# Mutating a nanobody against a YdhG-like protein

The target, a YdhG-like domain-containing protein from Rhodobacterales: MKFPFASQQVEEAYDLSDREAREGLLQLREMIFDTAQAQPDIGVIEETLRWGQPAYLTPETKAGSTIRLGVPKTARFALFVHCQSRLIPEYLAEYPMWDRVEGTRAVLFDHVAEIDPLRHGWLIEQALTYRLRKKKAGK

The starting nanobody: QVQLVESGGGLVQAGGSLRLSCAASGITVSISLMAWYRQDPGKQRALVARIPGGDITIYDDSVKGRFTISRDNAKNTVHLQMNSLKPEDTAVYYCNAYDFKTGQDYWGQGTQVTVSS

Modelled complex:
Amino acid sequence: MKFPFASQQVEEAYDLSDREAREGLLQLREMIFDTAQAQPDIGVIEETLRWGQPAYLTPETKAGSTIRLGVPKTARFALFVHCQSRLIPEYLAEYPMWDRVEGTRAVLFDHVAEIDPLRHGWLIEQALTYRLRKKKAGK
Amino acid sequence: QVQLVESGGGLVQAGGSLRLSCAASGITVSISLMAWYRQDPGKQRALVARIPGGDITIYDDSVKGRFTISRDNAKNTVHLQMNSLKPEDTAVYYCNAYDFKTGQDYWGQGTQVTVSS
Repeated sequence: MKFPFASQQVEEAYDLSDREAREGLLQLREMIFDTAQAQPDIGVIEETLRWGQPAYLTPETKAGSTIRLGVPKTARFALFVHCQSRLIPEYLAEYPMWDRVEGTRAVLFDHVAEIDPLRHGWLIEQALTYRLRKKKAGK
Repeated sequence: QVQLVESGGGLVQAGGSLRLSCAASGITVSISLMAWYRQDPGKQRALVARIPGGDITIYDDSVKGRFTISRDNAKNTVHLQMNSLKPEDTAVYYCNAYDFKTGQDYWGQGTQVTVSS
């Protein structure tokens, strides 16, 4: 409701029989849009599908790296980042011993209460500003 | 090599208490992400309580105020103190450990908790 789905196809991807996963993914989705709204340099979020999963891009500014939300085999739900990025290693350095992760590609959740607006909000912000931050560090 | 052994389950009347224990070997409780899950008959295994780093605990809403997860680092053991038990708490309870070093989850065999009305 606060952030309408970009399409019926995206809305259908959130129509999960596992209610815990659905609620958790919707909370992470809201955090993505909230982060972008609070930081103009991120620009407009494009919501689409990648491999059947909701995906969040920054096409106008190219500020960020793609975030995906979905259900992995190893947990009830997950926040996915680009596996070749430094996002997961940098996240674990900042917030050690908090979360289960899958390699360099995902933070894993088994309960909505595991979502932390500070910790996971930080990761989302880092993802949505990833390329912007790399440009600034290079200068 | 990693072994998690649960104990302390059983039959208890509604309103009663049980204390579950999870003895760990091959993994160090104090530097691992420890949790209790339960599996209700006919349902998926669900998180009950978790101790992340810094000893900040997470509880499912249905058990908040009634259950307490804790660690005994000297004995390499995790506990779940279960008070004010209800029939809906009836389930198999599993100890879970996530090893930050390897990224691997480990599970115990489970212990049955049955709460009669």

The site consists mainly of target loop residues Met97 to Val101, Asp110 and His111, plus helical Ala113 and Glu114. Numbering is sequential along each chain, without an antibody scheme. All structures and binding outcomes here are computed, not measured. Each round mutates the baseline, meaning the best design so far.

## Round 1: L33E

What does glutamate do in place of CDR1 Leu33?

Prediction: The variant is expected to bind far worse and is discarded. Leu33 rests against target Arg100. Glutamate might seem a natural partner for arginine, but no reliable pose emerges, suggesting that this spot needs nonpolar packing.

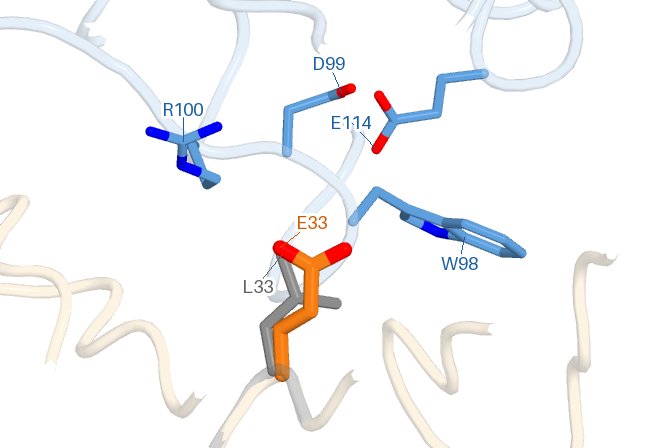
L33E laid onto the baseline pose, with the old side chain gray, the new one orange, and target Trp98, Asp99, Arg100 and Glu114 blue. In every panel, a dashed line is a polar contact in that particular model; the description keeps to bonds found in a majority of the models.

## Round 2: Y98G

What follows when CDR3 Tyr98 becomes glycine?

Prediction: It scores far below the baseline, so tyrosine stays. Tyr98 lies against target Arg100 and hydrogen-bonds to the backbone of target Val101. Glycine has no side chain for either job, and the nanobody cannot be placed with confidence.

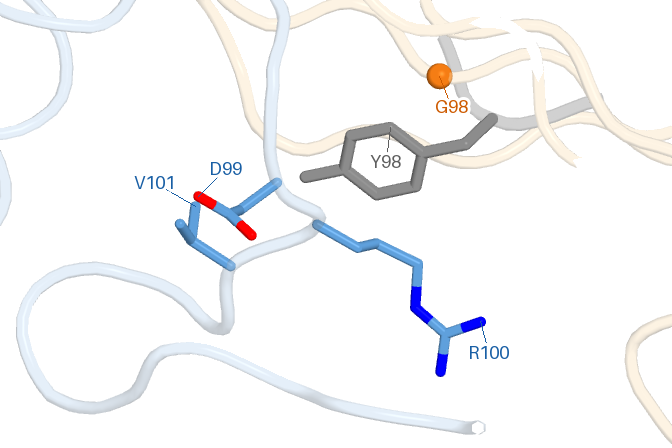
Y98G beside target Asp99, Arg100 and Val101.

## Round 3: Y98Q

How does glutamine fare at the same position?

Prediction: Predicted affinity is much lower, and the mutation is dropped. The pose is again uncertain. Glutamine can form hydrogen bonds, but it probably lacks the reach and flat surface of tyrosine.

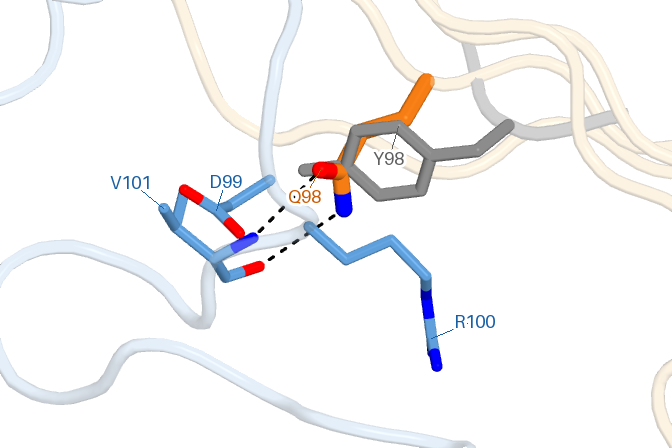
Y98Q with target Asp99, Arg100 and Val101.

## Round 4: P52G and D105P

What comes of pairing glycine at CDR2 position 52 with proline at CDR3 position 105?

Prediction: The pair is computed to be favorable and becomes the baseline. Pro52 gives up its packing against target Trp98, Asp105 its salt bridge with target Arg100, and neither replacement makes a lasting contact. The contacts do not explain the gain, and this round cannot credit either mutation alone.

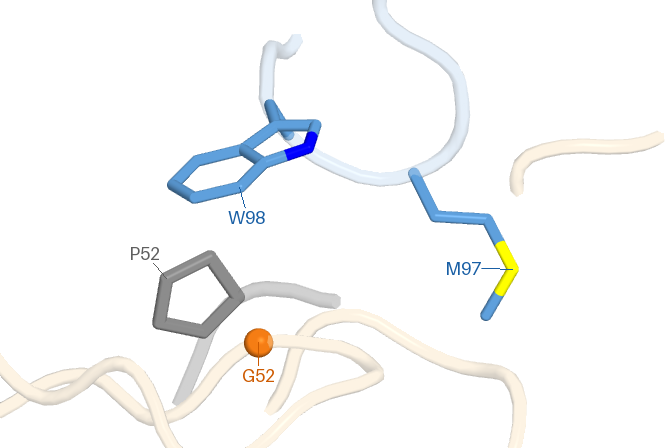
P52G near target Met97 and Trp98.

## Round 5: Y98R

How does arginine compare with CDR3 Tyr98?

Prediction: The design is predicted to bind far worse and is set aside. No dependable pose is found. Arginine removes the aromatic ring and would put a positive charge beside target Arg100, where repulsion may add to the loss.

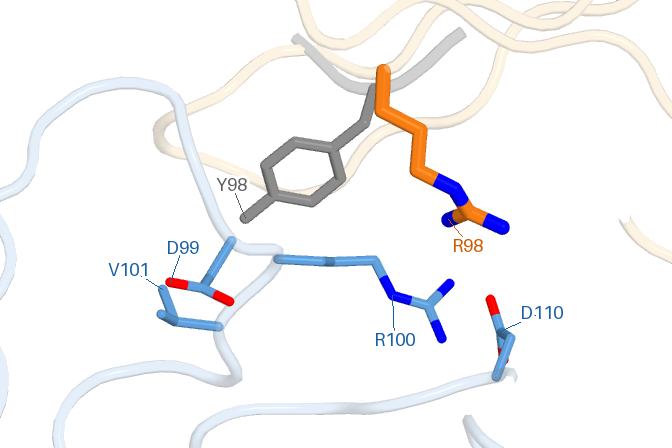
Y98R with target Asp99, Arg100, Val101 and Asp110.

## Round 6: G54Y

What happens when CDR2 Gly54 becomes tyrosine?

Prediction: Predicted affinity is higher, and Tyr54 is carried forward. Glycine has no stable contact here, whereas tyrosine leans on target Trp98 and hydrogen-bonds to the backbone of target Pro96. Its ring and hydroxyl appear to suit a loop offering both aromatic surface and exposed backbone.

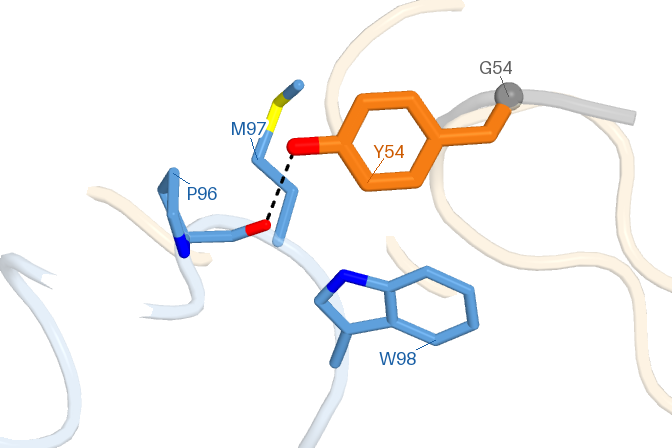
G54Y beside target Pro96, Met97 and Trp98.

## Round 7: P105D

What is the effect of returning CDR3 position 105 to aspartate?

Prediction: The reversion scores below the baseline, so Pro105 remains. The nanobody adopts a different pose, in which Asp105 forms a salt bridge with target Arg86 instead of its original partner, Arg100. Proline is preferred despite having no steady contact, perhaps because it constrains CDR3.

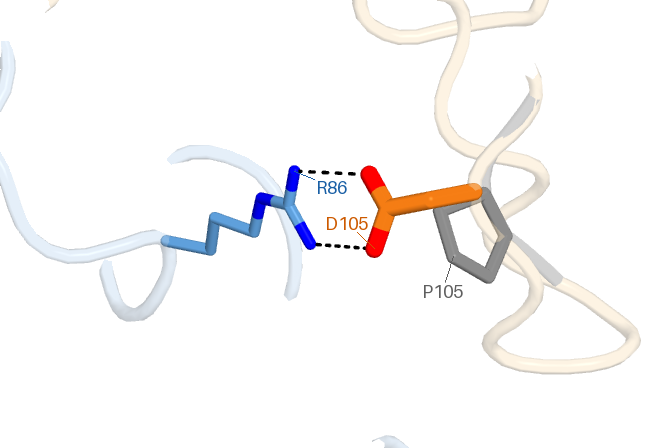
P105D near target Arg86, with the old binder laid onto the new pose.

## Round 8: F100L

How does leucine do in place of CDR3 Phe100?

Prediction: The swap is computed to be unfavorable and is not kept. Both side chains contact target Met97, and binder Leu33 even gains a contact with target Asp99. The broad phenyl ring may simply fit methionine better than a branched chain does.

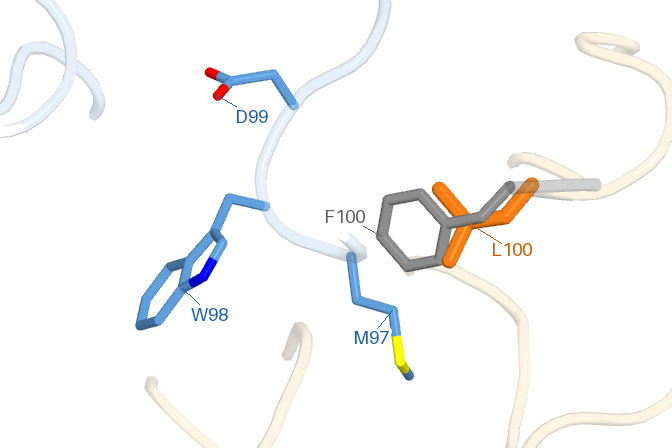
F100L with target Met97, Trp98 and Asp99.

## Round 9: Y98R and F100K

What if both of these CDR3 aromatics become basic residues?

Prediction: Modelled binding is far weaker, and the baseline stands. With the rings that meet target Arg100 and Met97 gone, no convincing pose remains. Y98R already does comparable damage alone, so the effect of F100K is unknown.

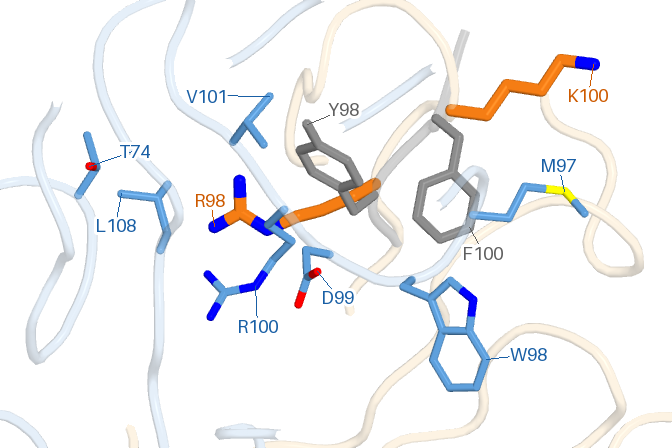
Y98R and F100K laid onto the baseline pose, near target Met97 to Val101.

## Round 10: R50E and G53L

How does the design respond to glutamate at 50 and leucine at 53 in CDR2?

Prediction: It scores far below the baseline, and neither mutation is retained. Arg50 forms a salt bridge with target Glu114 and hydrogen-bonds to the backbone of target Trp98, while Gly53 bonds backbone to backbone with target Met97. The variant has no trustworthy pose. Charge reversal, crowding or both could be responsible.

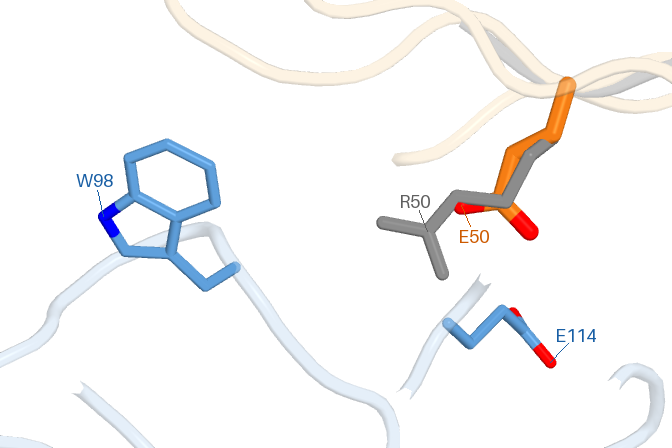
R50E laid onto the baseline pose, with target Trp98 and Glu114.

## Round 11: G53N

What does asparagine alone do at CDR2 position 53?

Prediction: Expected affinity is much lower, so Gly53 stays. The pose shifts, the backbone hydrogen bond to target Met97 disappears, and binder Tyr54 loses its packing against target Trp98. Asn53 finds no steady partner. This close approach probably depends on glycine's small size or backbone freedom.

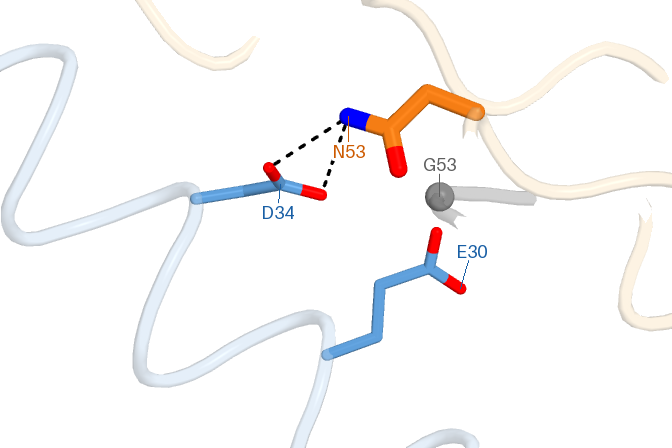
G53N with target Glu30 and Asp34, the old binder laid onto the new pose.

## Round 12: G103Q

What results when the binder's CDR3 Gly103 becomes glutamine?

Prediction: The variant scores above the baseline and replaces it. Where glycine makes no lasting contact, Gln103 sits against target Val101 and hydrogen-bonds to the backbone of the target's own Gly103. A long, neutral polar side chain seems to extend the interface along this loop.

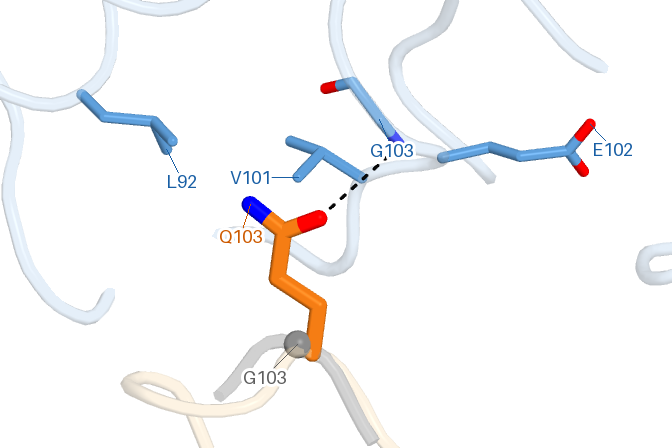
G103Q beside target Leu92, Val101, Glu102 and Gly103.

## Round 13: I58P

How does proline compare with CDR2 Ile58?

Prediction: It is computed to be strongly unfavorable and is discarded. Pro58 still touches target Ala113 and Glu114, but binder Arg50 loses its hydrogen bond to the target Trp98 backbone and presses against the like-charged target Arg100. Proline may distort the local backbone and so disturb its neighbors.

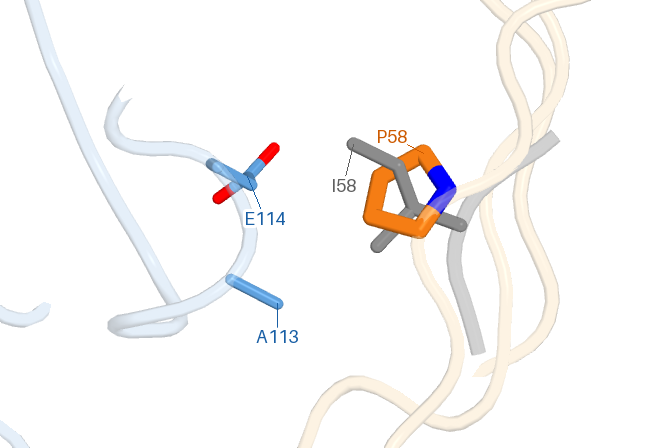
I58P with target Ala113 and Glu114.

## Round 14: Y98M and Q103I

What do methionine at 98 and isoleucine at 103 do together in CDR3?

Prediction: The pair is predicted to bind far worse, leaving the baseline unchanged. No reliable pose is obtained. Neither nonpolar side chain can reproduce the hydrogen bonds to the target backbone at Val101 and Gly103, a plausible cause, though the two effects cannot be separated.

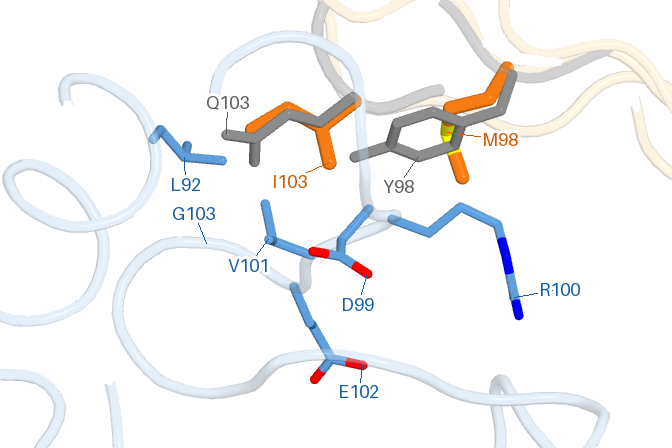
Y98M and Q103I laid onto the baseline pose, with target Leu92 and Asp99 to Gly103.

## Round 15: F100Y

What does adding a hydroxyl to CDR3 Phe100 do?

Prediction: Computed affinity is far lower, and Phe100 is kept. Tyr100 retains the contact with target Met97 and adds hydrogen bonds to the target backbone at Trp98 and Asp99, yet binder Tyr54 loses its bond to target Pro96. Accommodating the hydroxyl may strain the fit, but the contacts hardly explain so large a drop.

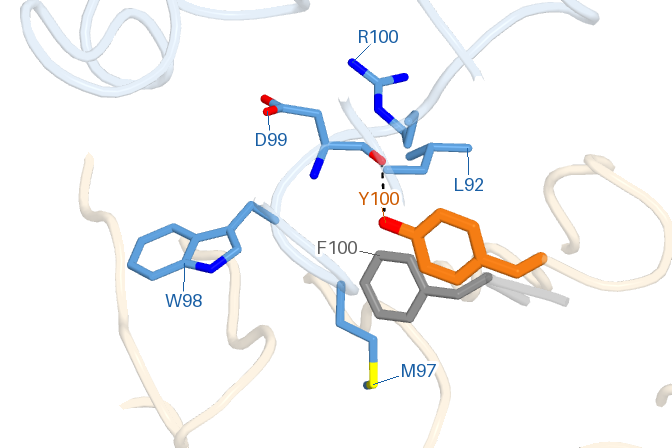
F100Y among target Leu92 and Met97 to Arg100.

## Round 16: Y54E

How does glutamate fare in place of CDR2 Tyr54?

Prediction: It scores below the baseline, so tyrosine remains. Glu54 only grazes target Trp98 and lacks the bond to target Pro96, while framework Gln44 loses contact with target Arg76. A carboxylate is probably a poor substitute for a ring next to tryptophan.

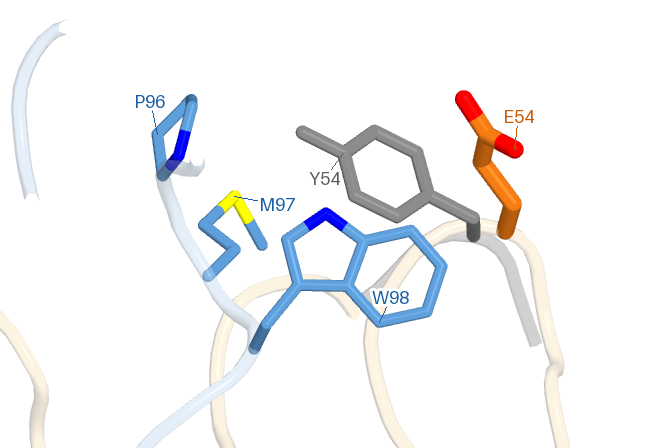
Y54E beside target Pro96, Met97 and Trp98.

## The final design: P52G, G54Y, G103Q and D105P

The best design dates from round 12. It is predicted to bind far better than the start, with a confidently modelled interface.

Its sequence: QVQLVESGGGLVQAGGSLRLSCAASGITVSISLMAWYRQDPGKQRALVARIGGYDITIYDDSVKGRFTISRDNAKNTVHLQMNSLKPEDTAVYYCNAYDFKTQQPYWGQGTQVTVSS

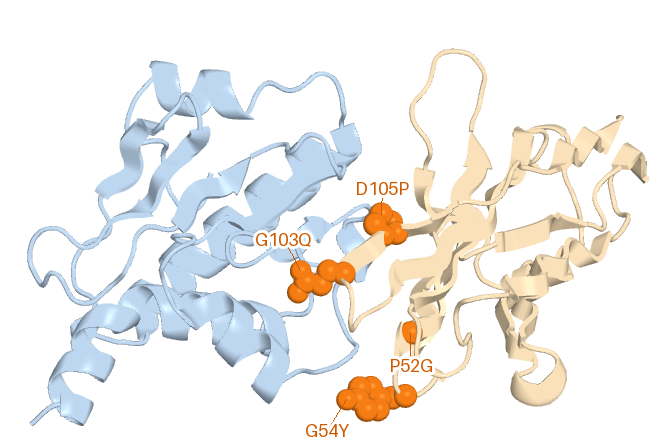
The final complex, with the target pale blue, the binder pale orange and the side chains that differ from the start as orange spheres.

## What this target wants

The predictions favor a binder that lines the target loop from Pro96 to Gly103 with mostly uncharged side chains. Binder Leu33 and Tyr98 pack against target Arg100, Phe100 against target Met97, and Tyr54 and Ile56 against target Trp98. Binder Tyr54, Tyr98 and Gln103 combine packing with hydrogen bonds to the target backbone. Glycine is preferred at binder position 53, and proline over aspartate at 105.

Next to that loop, binder Arg50 pairs with target Glu114, and Ile58 covers target Ala113 and Glu114. Framework Tyr37, Leu47 and Asp60 meet the target around Asp110 and His111, although no round tests them.

The predictions argue against replacing binder Tyr98 or Phe100, even with a close relative in the case of Phe100, and against glutamate at 33 or 54, added bulk at 53 and proline at 58. New hydrogen bonds appear most useful when they come from previously idle positions and leave the existing contacts intact.